The chemical problem at this site is a mixed surface: a helix bearing charged side chains lies beside loops containing glycine, proline and aromatic residues. A binder has to make up for the water it displaces from polar groups while also fitting the greasy ones. The target here was a mandelate racemase/muconate lactonizing enzyme C-terminal domain-containing protein, and the design was a 67-residue minibinder.

Target sequence: MRVTEVQVWPVKGRHWPRFPMLFVEVHTDAGIVGLGESLCYQATGLLESINHAGEYLSEKDPFQIELHWEAMYRRGLHPAALSGIETALWDIVGQAAGQPIYNLLGGKCRDAIPVYVDGFFRGAQYIEDEYAEMAREAVAQGFRALKMDVDEPIPAAKRFNRSLAPADLRQMVQMVASVREAVGEDIDLAVDCHGAFDVAASVRLGEALAPFHLLWIEDPVPSGNVRALAKVTQETVTPICTGELLNTRYEFRELFEQQAADIIMPDLARTGGILEMKKIAAAADTYYIPVAPHNMVGPVATLASAHLCACIPNNLVLEYQLGDVPWVQDLLTAPVAVRDGAVDLPETAGLGAALNHQVAERYRAE

Starting binder: MKLLGVSKEELLKLFKEVGGTEEQFEELIKEADGDQKELRKKLRIFTYRNFPESDHFEEFIEFIDKR

Backbone model:
């Protein structure tokens, strides 16, 4: 079996026109097509990297995933390109072996993948009652874990010194309190700061939010200084989560050695793909750090992440996007099934779905 | 009759431009039950959920947010 072609399918999603959902197909001479997804967020040079990967992969054996990953990585190709390609190669191998991908990576640790909802608040103004109402709606749909943005009143462009004014802190506390009251103590609730604060502000926020028993505080400081994050984590009783912008196991090493986070959230479609995520998860487990994979884009990334989450012992919870475009599930020949706050695992070979080309063409981004 | 400070016909035109249908519009008005703040909220949420990729998205959201 040999690779014959790599194709890209940019499709309009919730983030368009800022960036598309980017699906990757790897074609073979055996008629097997592998499907992956590459995260386009902050991804300068991504399409050029995928084109270069296609030239490299031509006439290559798709089973040699580690060799190809290493070759592409050493050529300096964008890690999100590696992610989409590597996922597609696992889909090919799974189809050829007649097994779902998770069975080739050690088998299931669990029968369904628990999710948390990002974006339950989309369309609401930053108003207590609107956030509370939308949080109740998400719980009524069966979700058991939610994430909300707390940095909304403090646009990053206006807060160059990364401080946190007392009035802004009071508003954040009121918003979190309103959502916690609305959903009760048995629902997991996390908050996302998008790197908006300095160390002192982050510690102060953590102290103010402690009464709400959050699942985590995400990215309180910018991601560029592991030691600064370690100080926040050590001084905050609420778990600290980070990692969505880190690429490959190499960028996570210092995070673990410094014990700089309590939870990591690598993104499968950015960081290097399914096997790279499993390697990252294994390293995290040696520090007793669970994995909560970041996932902000299309249904292929969700499905690939579910395969990974199935076969890592230290899986915590998978990010699930609520309120994407109406056609998001129509992009797959078999939709991603979410029931009782969890993604169902496909039992079919490979990834468990193919791209619906008619829908992908209809909503193609240019 | 004014909805968010404009005629029903004008608001419907803007909603159709963002991608909505008259049937969807009438249902949102019915659910808001005469409450203008509730109508703004429902239009905003509905637009975010259904038309985030529309070329008219920002224009429509800015319009209803000023009301």
């Amino acid at each position: 079996m040999r690779v014959t072609e790599v194709q890209v399918w940019p499709v309009k999603g919730r983030h368009w026109p800022r960036f598309p959902m980017l699906f990757v197909e790897v074609h073979t001479d055996a008629g097997i097509v592998g499907l992956g997804e590459s995260l386009c967020y902050q991804a300068t040079g991504l399409l050029e990297s995928i084109n270069h990967a296609g030239e490299y992969l031509s006439e290559k054996d798709p089973f040699q995933i580690e060799l190809h990953w290493e070759a592409m990585y050493r050529r300096g190709l964008h890690p999100a390109a590696l992610s989409g390609i590597e996922t597609a190669l696992w889909d090919i191998v799974g189809q050829a072996a007649g097994q779902p991908i998770y069975n080739l990576l050690g088998g299931k640790c669990r029968d369904a993948i628990p999710v948390y909802v990002d974006g339950f608040f989309r369309g609401a103004q930053y108003i207590e009652d609107e956030y509370a109402e939308m949080a109740r709606e998400a719980v009524a749909q069966g979700f058991r874990a939610l994430k909300m943005d707390v940095d909304e009143p403090i646009p990053a462009a206006k807060r160059f010194n990364r401080s946190l004014a007392p009035a802004d802190l009071r508003q954040m506390v009121q918003m979190v309190a309103s959502v916690r009251e609305a959903v009760g103590e048995d629902i997991d609730l996390a908050v996302d700061c998008h790197g908006a604060f300095d160390v002192a502000a982050s510690v102060r926020l953590g102290e103010a939010l402690a009464p709400f028993h959050l699942l985590w505080i995400e990215d309180p400081v910018p991601s560029g200084n592991v030691r600064a994050l370690a100080k926040v984590t050590q001084e905050t009783v609420t778990p600290i989560c980070t990692g969505e912008l880190l690429n490959t196991r190499y960028e996570f090493r210092e995070l673990f050695e410094q014990q700089a986070a309590d939870i990591i959230m690598p993104d499968l479609a950015r960081t290097g793909g399914i096997l790279e995520m499993k390697k990252i998860a294994a390293a995290a487990d040696t520090y007793y750090i669970p994995v909560a994979p970041h996932n902000m884009v299309g249904p292929v990334a969700t499905l690939a992440s579910a395969h990974l989450c199935a076969c890592i012992p230290n899986n915590l919870v998978l990010e699930y996007q609520l309120g994407d475009v109406p056609w998001v599930q129509d992009l797959l020949t078999a939709p991603v099934a979410v029931r009782d706050g969890a993604v169902d695992l496909p039992e079919t070979a490979g990834l468990g779905a193919a791209l619906n080309h008619q829908v992908a063409e209809r909503y193609r981004a240019e | 009759m004014k909805l968010l400070g404009v005629s029903k016909e004008e608001l419907l035109k803007l909603f159709k431009e963002v991608g909505g249908t008259e049937e969807q519009f009438e249902e949102l008005i019915k659910e808001a039950d005469g409450d203008q703040k509730e109508l703004r909220k429902k239009l905003r949420i509905f637009t975010y959920r259904n038309f985030p990729e529309s070329d008219h998205f920002e224009e429509f959201i800015e319009f209803i947010d000023k009301r």

All structures and outcomes below are computed predictions, and none was verified by measurement. Each mutant was made from the running best and compared with it.

## Mutant 1: Ile45→Arg and Pro52→Met

Ile45 sat in binder helix 3 and Pro52 in the following loop. The starting design had no reliable placement on the target, so neither had assignable contacts. Now, when it came to these swaps, predicted binding got worse. The mutant could not be placed either, leaving the drop unexplained.

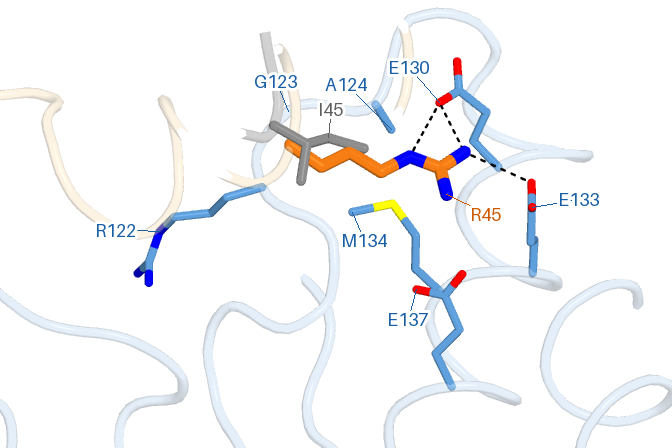
Ile45→Arg, with the old side chain gray, the new one orange, and target residues including Gly123, Glu130 and Met134 blue. Only one of the repeated predictions is pictured each time, with dashes for its possible hydrogen bonds; the text counts only contacts that most of the models share.

## Mutant 2: Ile45→Trp

Ile45→Trp, again in the unplaced starting design, was evaluated for its effect on predicted binding, and the call was favorable. A definite pose emerged, with Trp45 lying against target Gly123, Glu130, Glu133 and Met134 and hydrogen-bonding to Glu130. Indole probably suited this spot by pairing a broad nonpolar face with an NH donor. This became the running best.

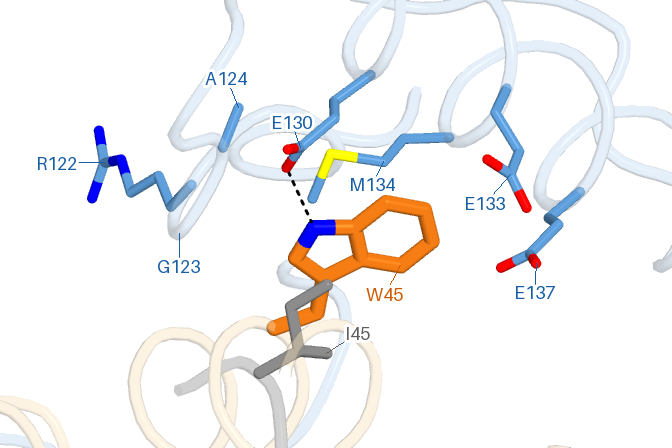
Ile45→Trp among target residues including Gly123, Glu130, Glu133 and Met134.

## Mutant 3: Arg49→Tyr

Arg49, a turn further along helix 3, rested against target Leu322. Summary for Arg49→Tyr: a large predicted setback. The binder lost its well-defined placement, perhaps because a rigid ring could not follow arginine's flexible path.

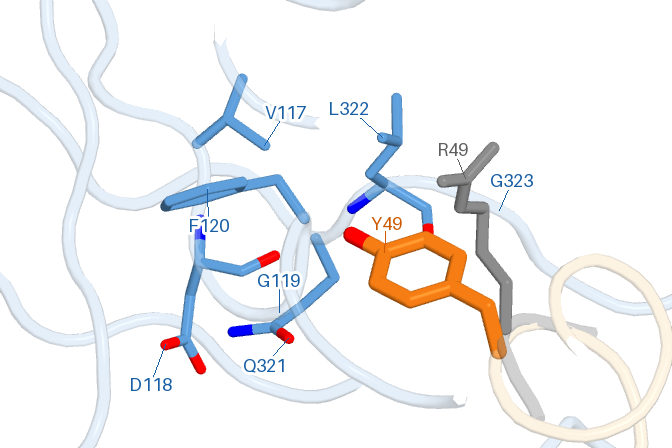
Arg49→Tyr laid onto the earlier pose, near target Phe120, Leu322 and Gly323.

## Mutant 4: Lys42→Gln and Arg49→Gln

In helix 3, Lys42 formed a salt bridge with target Glu137, while Arg49 touched target Leu322. Honestly, the double glutamine mutant looked like a big step backward in the model. No trustworthy pose remained. Removing positive charge near an acidic helix was a plausible cause, though the swaps could not be judged separately.

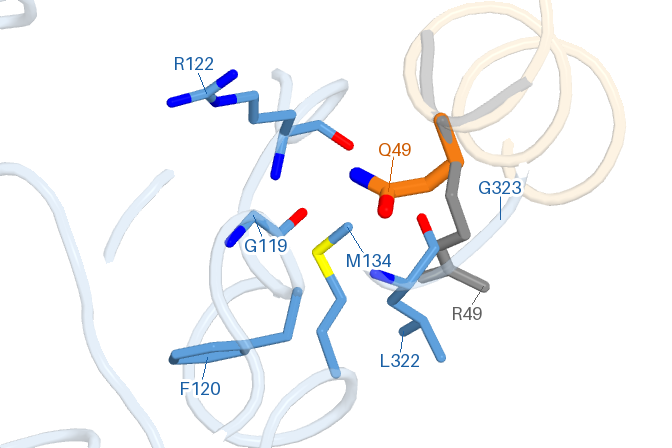
Arg49→Gln overlaid on the earlier pose, with target Phe120, Arg122 and Leu322.

## Mutant 5: Arg49→Asn and Glu53→Gln

Arg49 leaned on target Leu322, and the binder's loop residue Glu53 touched target His15 and Arg18, forming a salt bridge with the latter. Together, these swaps within the binding region strongly disfavored predicted binding. The docking became uncertain. Lost reach at 49, the lost ion pair at 53, or both may have been responsible.

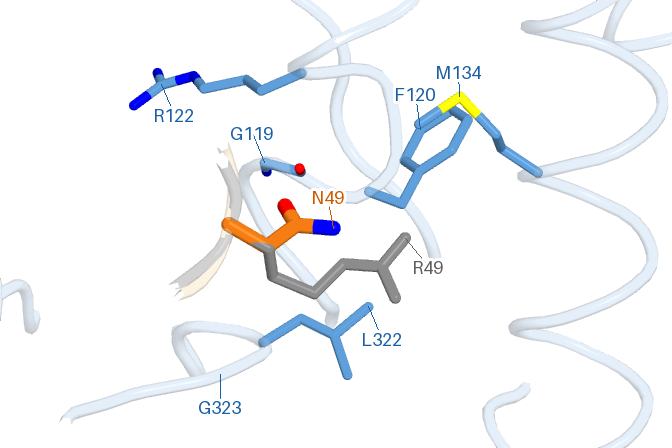
Arg49→Asn superimposed on the earlier pose, beside target Phe120, Arg122 and Leu322.

## Mutant 6: Arg44→Asn

From helix 3, Arg44 hydrogen-bonded to the backbone of target Gly123 and Ala124 and lay against target Gln125. When it came to Arg44→Asn, modelled binding got worse. No dependable pose was found, and asparagine was probably too short to reach that loop.

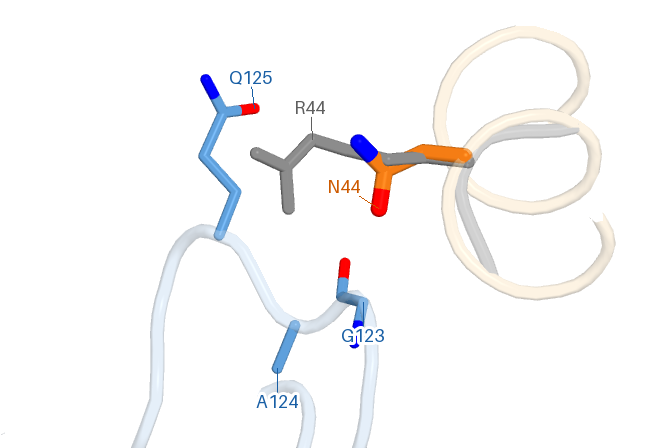
Arg44→Asn laid onto the earlier pose, with target Gly123, Ala124 and Gln125.

## Mutant 7: Lys41→Glu and Arg44→Asn

The same Arg44 swap was joined by one at Lys41, a helix 3 residue that touched target Glu130 and paired with target Glu133. The combination was evaluated for predicted binding, and the call was strongly unfavorable. Its placement was unresolved. The drop exceeded that of Arg44→Asn alone, suggesting an added cost from turning a salt bridge into repulsion.

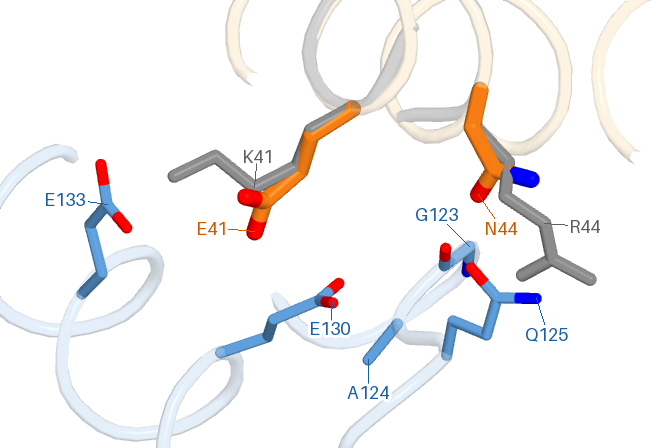
Lys41→Glu and Arg44→Asn overlaid on the earlier pose, near target Gly123, Gln125, Glu130 and Glu133.

## Mutant 8: Trp45→Arg and Ile61→Tyr

Trp45 nestled among target Gly123, Glu130, Glu133 and Met134, whereas Ile61 in helix 4 had no consistent target contact. Summary for this pair: a major setback in the prediction. The binder no longer settled into a clear pose. Losing the indole seemed the likelier cause, although Tyr61 may have contributed.

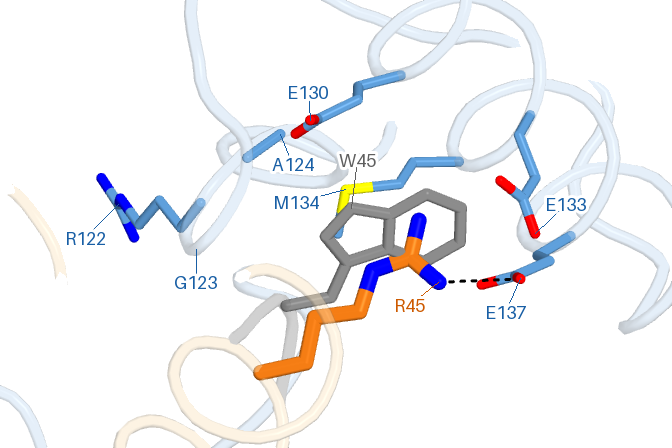
Trp45→Arg with target residues including Gly123, Glu130, Glu133 and Met134.

## Mutant 9: Lys42→Ser

This swap changed only Lys42, the salt-bridge partner of target Glu137. Honestly, the Lys42→Ser mutant looked like a long step backward for predicted binding. There was no reliable complex to inspect, but a short, neutral serine presumably could not replace that ion pair.

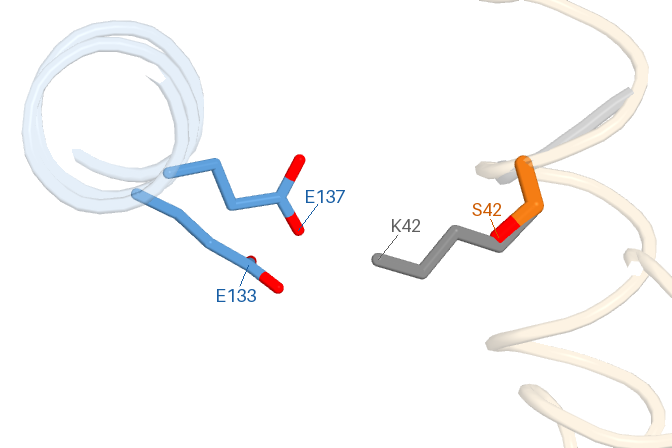
Lys42→Ser superimposed on the earlier pose, with target Glu133 and Glu137.

## Mutant 10: Arg49→Lys

Here the arginine lying against target Leu322 became another cation. Arg49→Lys within the binding region strongly disfavored modelled binding. With no clear pose again, charge alone seemed insufficient. Arginine's length or flat guanidinium group probably mattered.

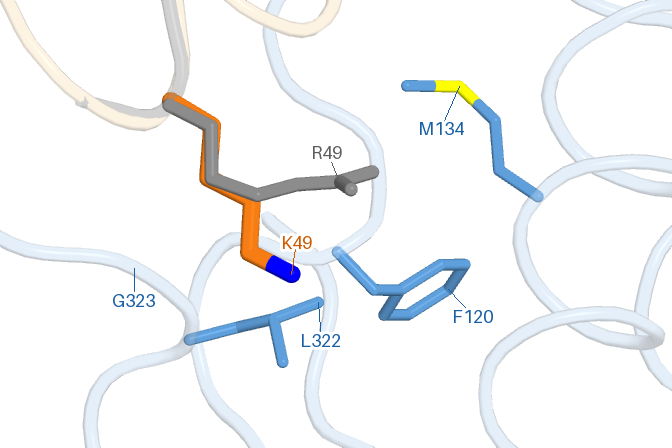
Arg49→Lys laid onto the earlier pose, near target Phe120, Met134, Leu322 and Gly323.

## Mutant 11: Lys42→Arg and Asp65→Glu

The running best still carried only Ile45→Trp. Its Lys42 paired with target Glu137, and Asp65 in helix 4 just grazed target Gln125. Now, when it came to lengthening both side chains, predicted binding got better.

Arg42 bridged target Glu133 and Glu137, and Glu65 hydrogen-bonded to target Gln125. Binder Arg44 gained a salt bridge to target Glu130, while binder Arg40 lost its hydrogen bond to target Gln125. Extra reach with unchanged charge probably helped, though neither swap was isolated. Both were carried forward.

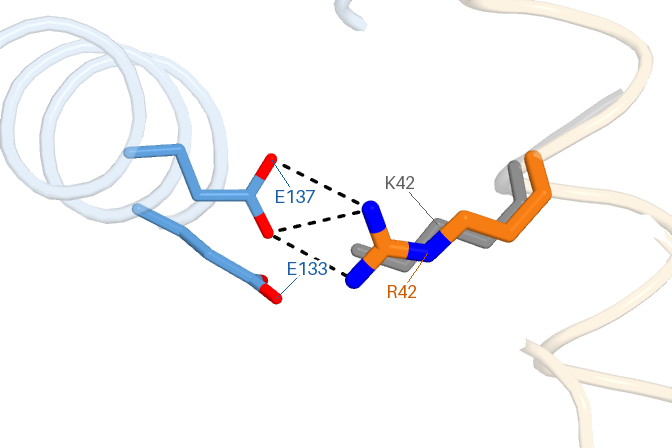
Lys42→Arg beside target Glu133 and Glu137.

## Mutant 12: Gln24→Arg and Glu65→Gln

Gln24 in helix 2 brushed target Pro326, and Glu65 hydrogen-bonded to target Gln125. These swaps were evaluated for their effect on computed binding, and the call was neutral. Arg24 found no lasting contact, while Gln65 kept the hydrogen bond, suggesting that this bond needed no charge. Neither swap was kept.

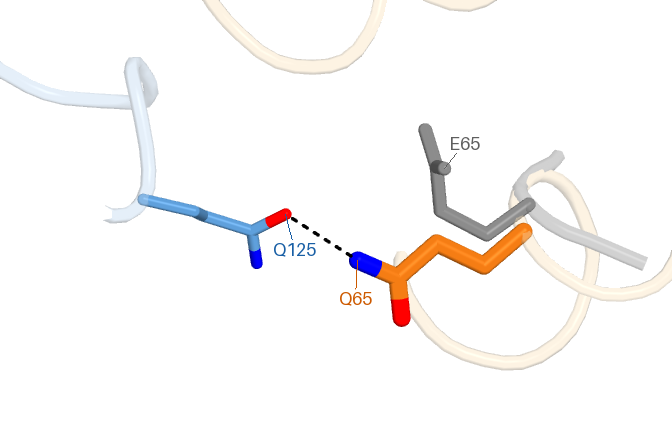
Glu65→Gln next to target Gln125.

## Mutant 13: Gly19→Asp and Phe51→Leu

Both residues sat in binder loops by target Pro326, which Gly19 skimmed and Phe51 pressed against. Summary for these swaps: a predicted improvement, and the new running best.

Asp19 met target Trp327, and Leu51 stayed against target Pro326. Binder Asn50 gained a backbone-to-backbone hydrogen bond with target Val325, and binder Pro52 settled against target Trp16 and Trp327. Meanwhile, binder Glu53 let go of target His15 and Arg18, salt bridge included. The loop seemingly found a better seat, but neither swap could take sole credit.

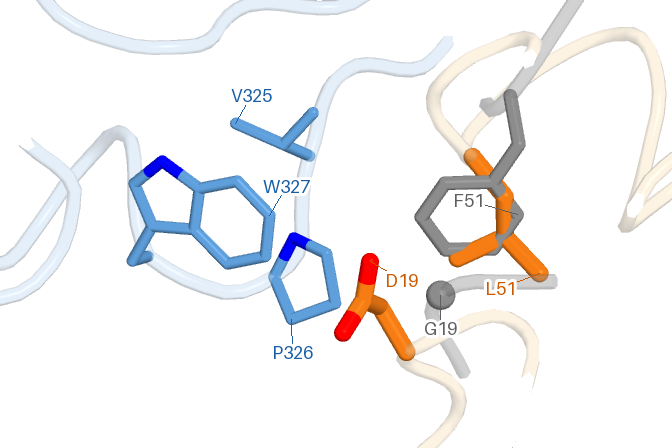
Gly19→Asp and Phe51→Leu with target Val325, Pro326 and Trp327.

## Mutant 14: Glu53→Arg

By now, loop residue Glu53 held target Trp16 through a hydrogen bond between their backbones. Honestly, the Glu53→Arg mutant looked like an improvement in the model, and it was kept. Arg53 made the same bond, while binder Arg49 lost one to the backbone of target Phe120. These contacts did not explain the gain.

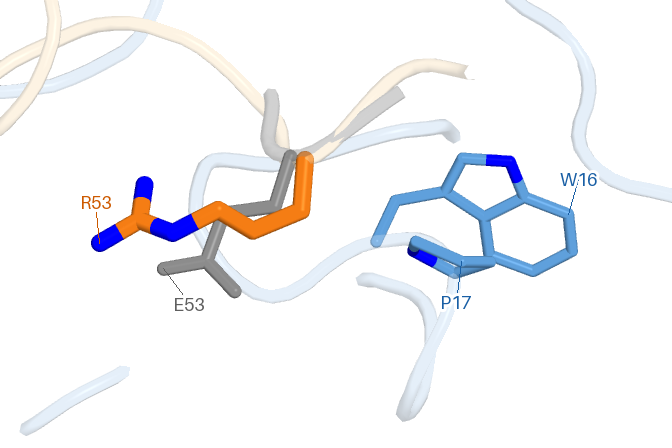
Glu53→Arg beside target Trp16 and Pro17.

## Mutant 15: Phe46→Tyr

Phe46 in helix 3 made no persistent contact with the target. Phe46→Tyr, within that binding helix, favored predicted binding and was retained. Tyr46 only grazed target Pro326, and binder Gln24 lost its contact there, so the reason remained unclear.

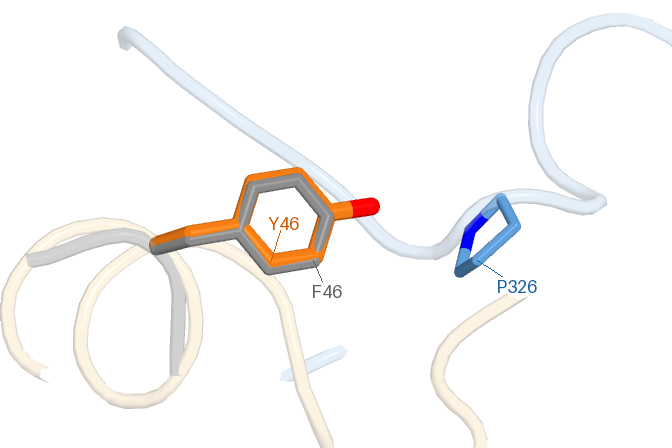
Phe46→Tyr near target Pro326.

## The overall best and what the predictions favor

The best design combined Gly19→Asp, Lys42→Arg, Ile45→Trp, Phe46→Tyr, Phe51→Leu, Glu53→Arg and Asp65→Glu. It had a confidently modelled interface and was predicted to bind far better than the start.

Final binder: MKLLGVSKEELLKLFKEVDGTEEQFEELIKEADGDQKELRKRLRWYTYRNLPRSDHFEEFIEFIEKR

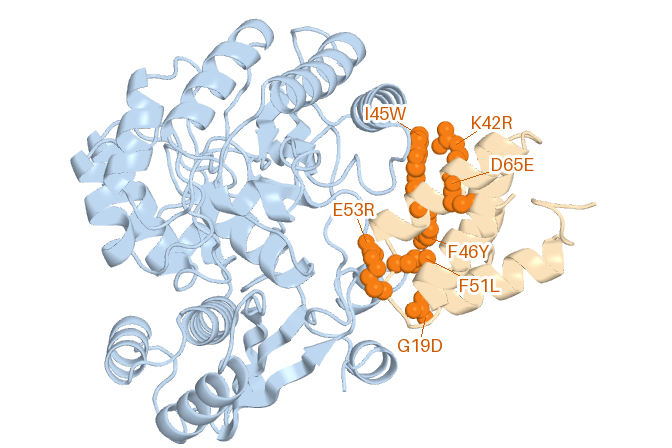
The final complex, with the target pale blue, the binder pale orange, and side chains that differ from the start as orange spheres.

The predictions favor an interface carried by binder helix 3. That means tryptophan at 45 against target Glu130, Glu133 and Met134, with long cations at 41, 42 and 44 pairing with target Glu130, Glu133 and Glu137. Arginine at 44 also reaches the backbone of target Gly123. Position 49 favors arginine specifically, which ended up against target Phe120 and Arg122.

Beyond that core, the favored design uses binder Asn50 and Arg53 for backbone hydrogen bonds, and nonpolar Leu51 and Pro52 to cover the target patch of Trp16, Val325, Pro326 and Trp327. At binder position 65, either glutamate or glutamine can reach target Gln125. The predictions argue against short, neutral or acidic replacements for the cations at 41, 42 and 44, against giving up the indole at 45, and against treating lysine as a stand-in for Arg49.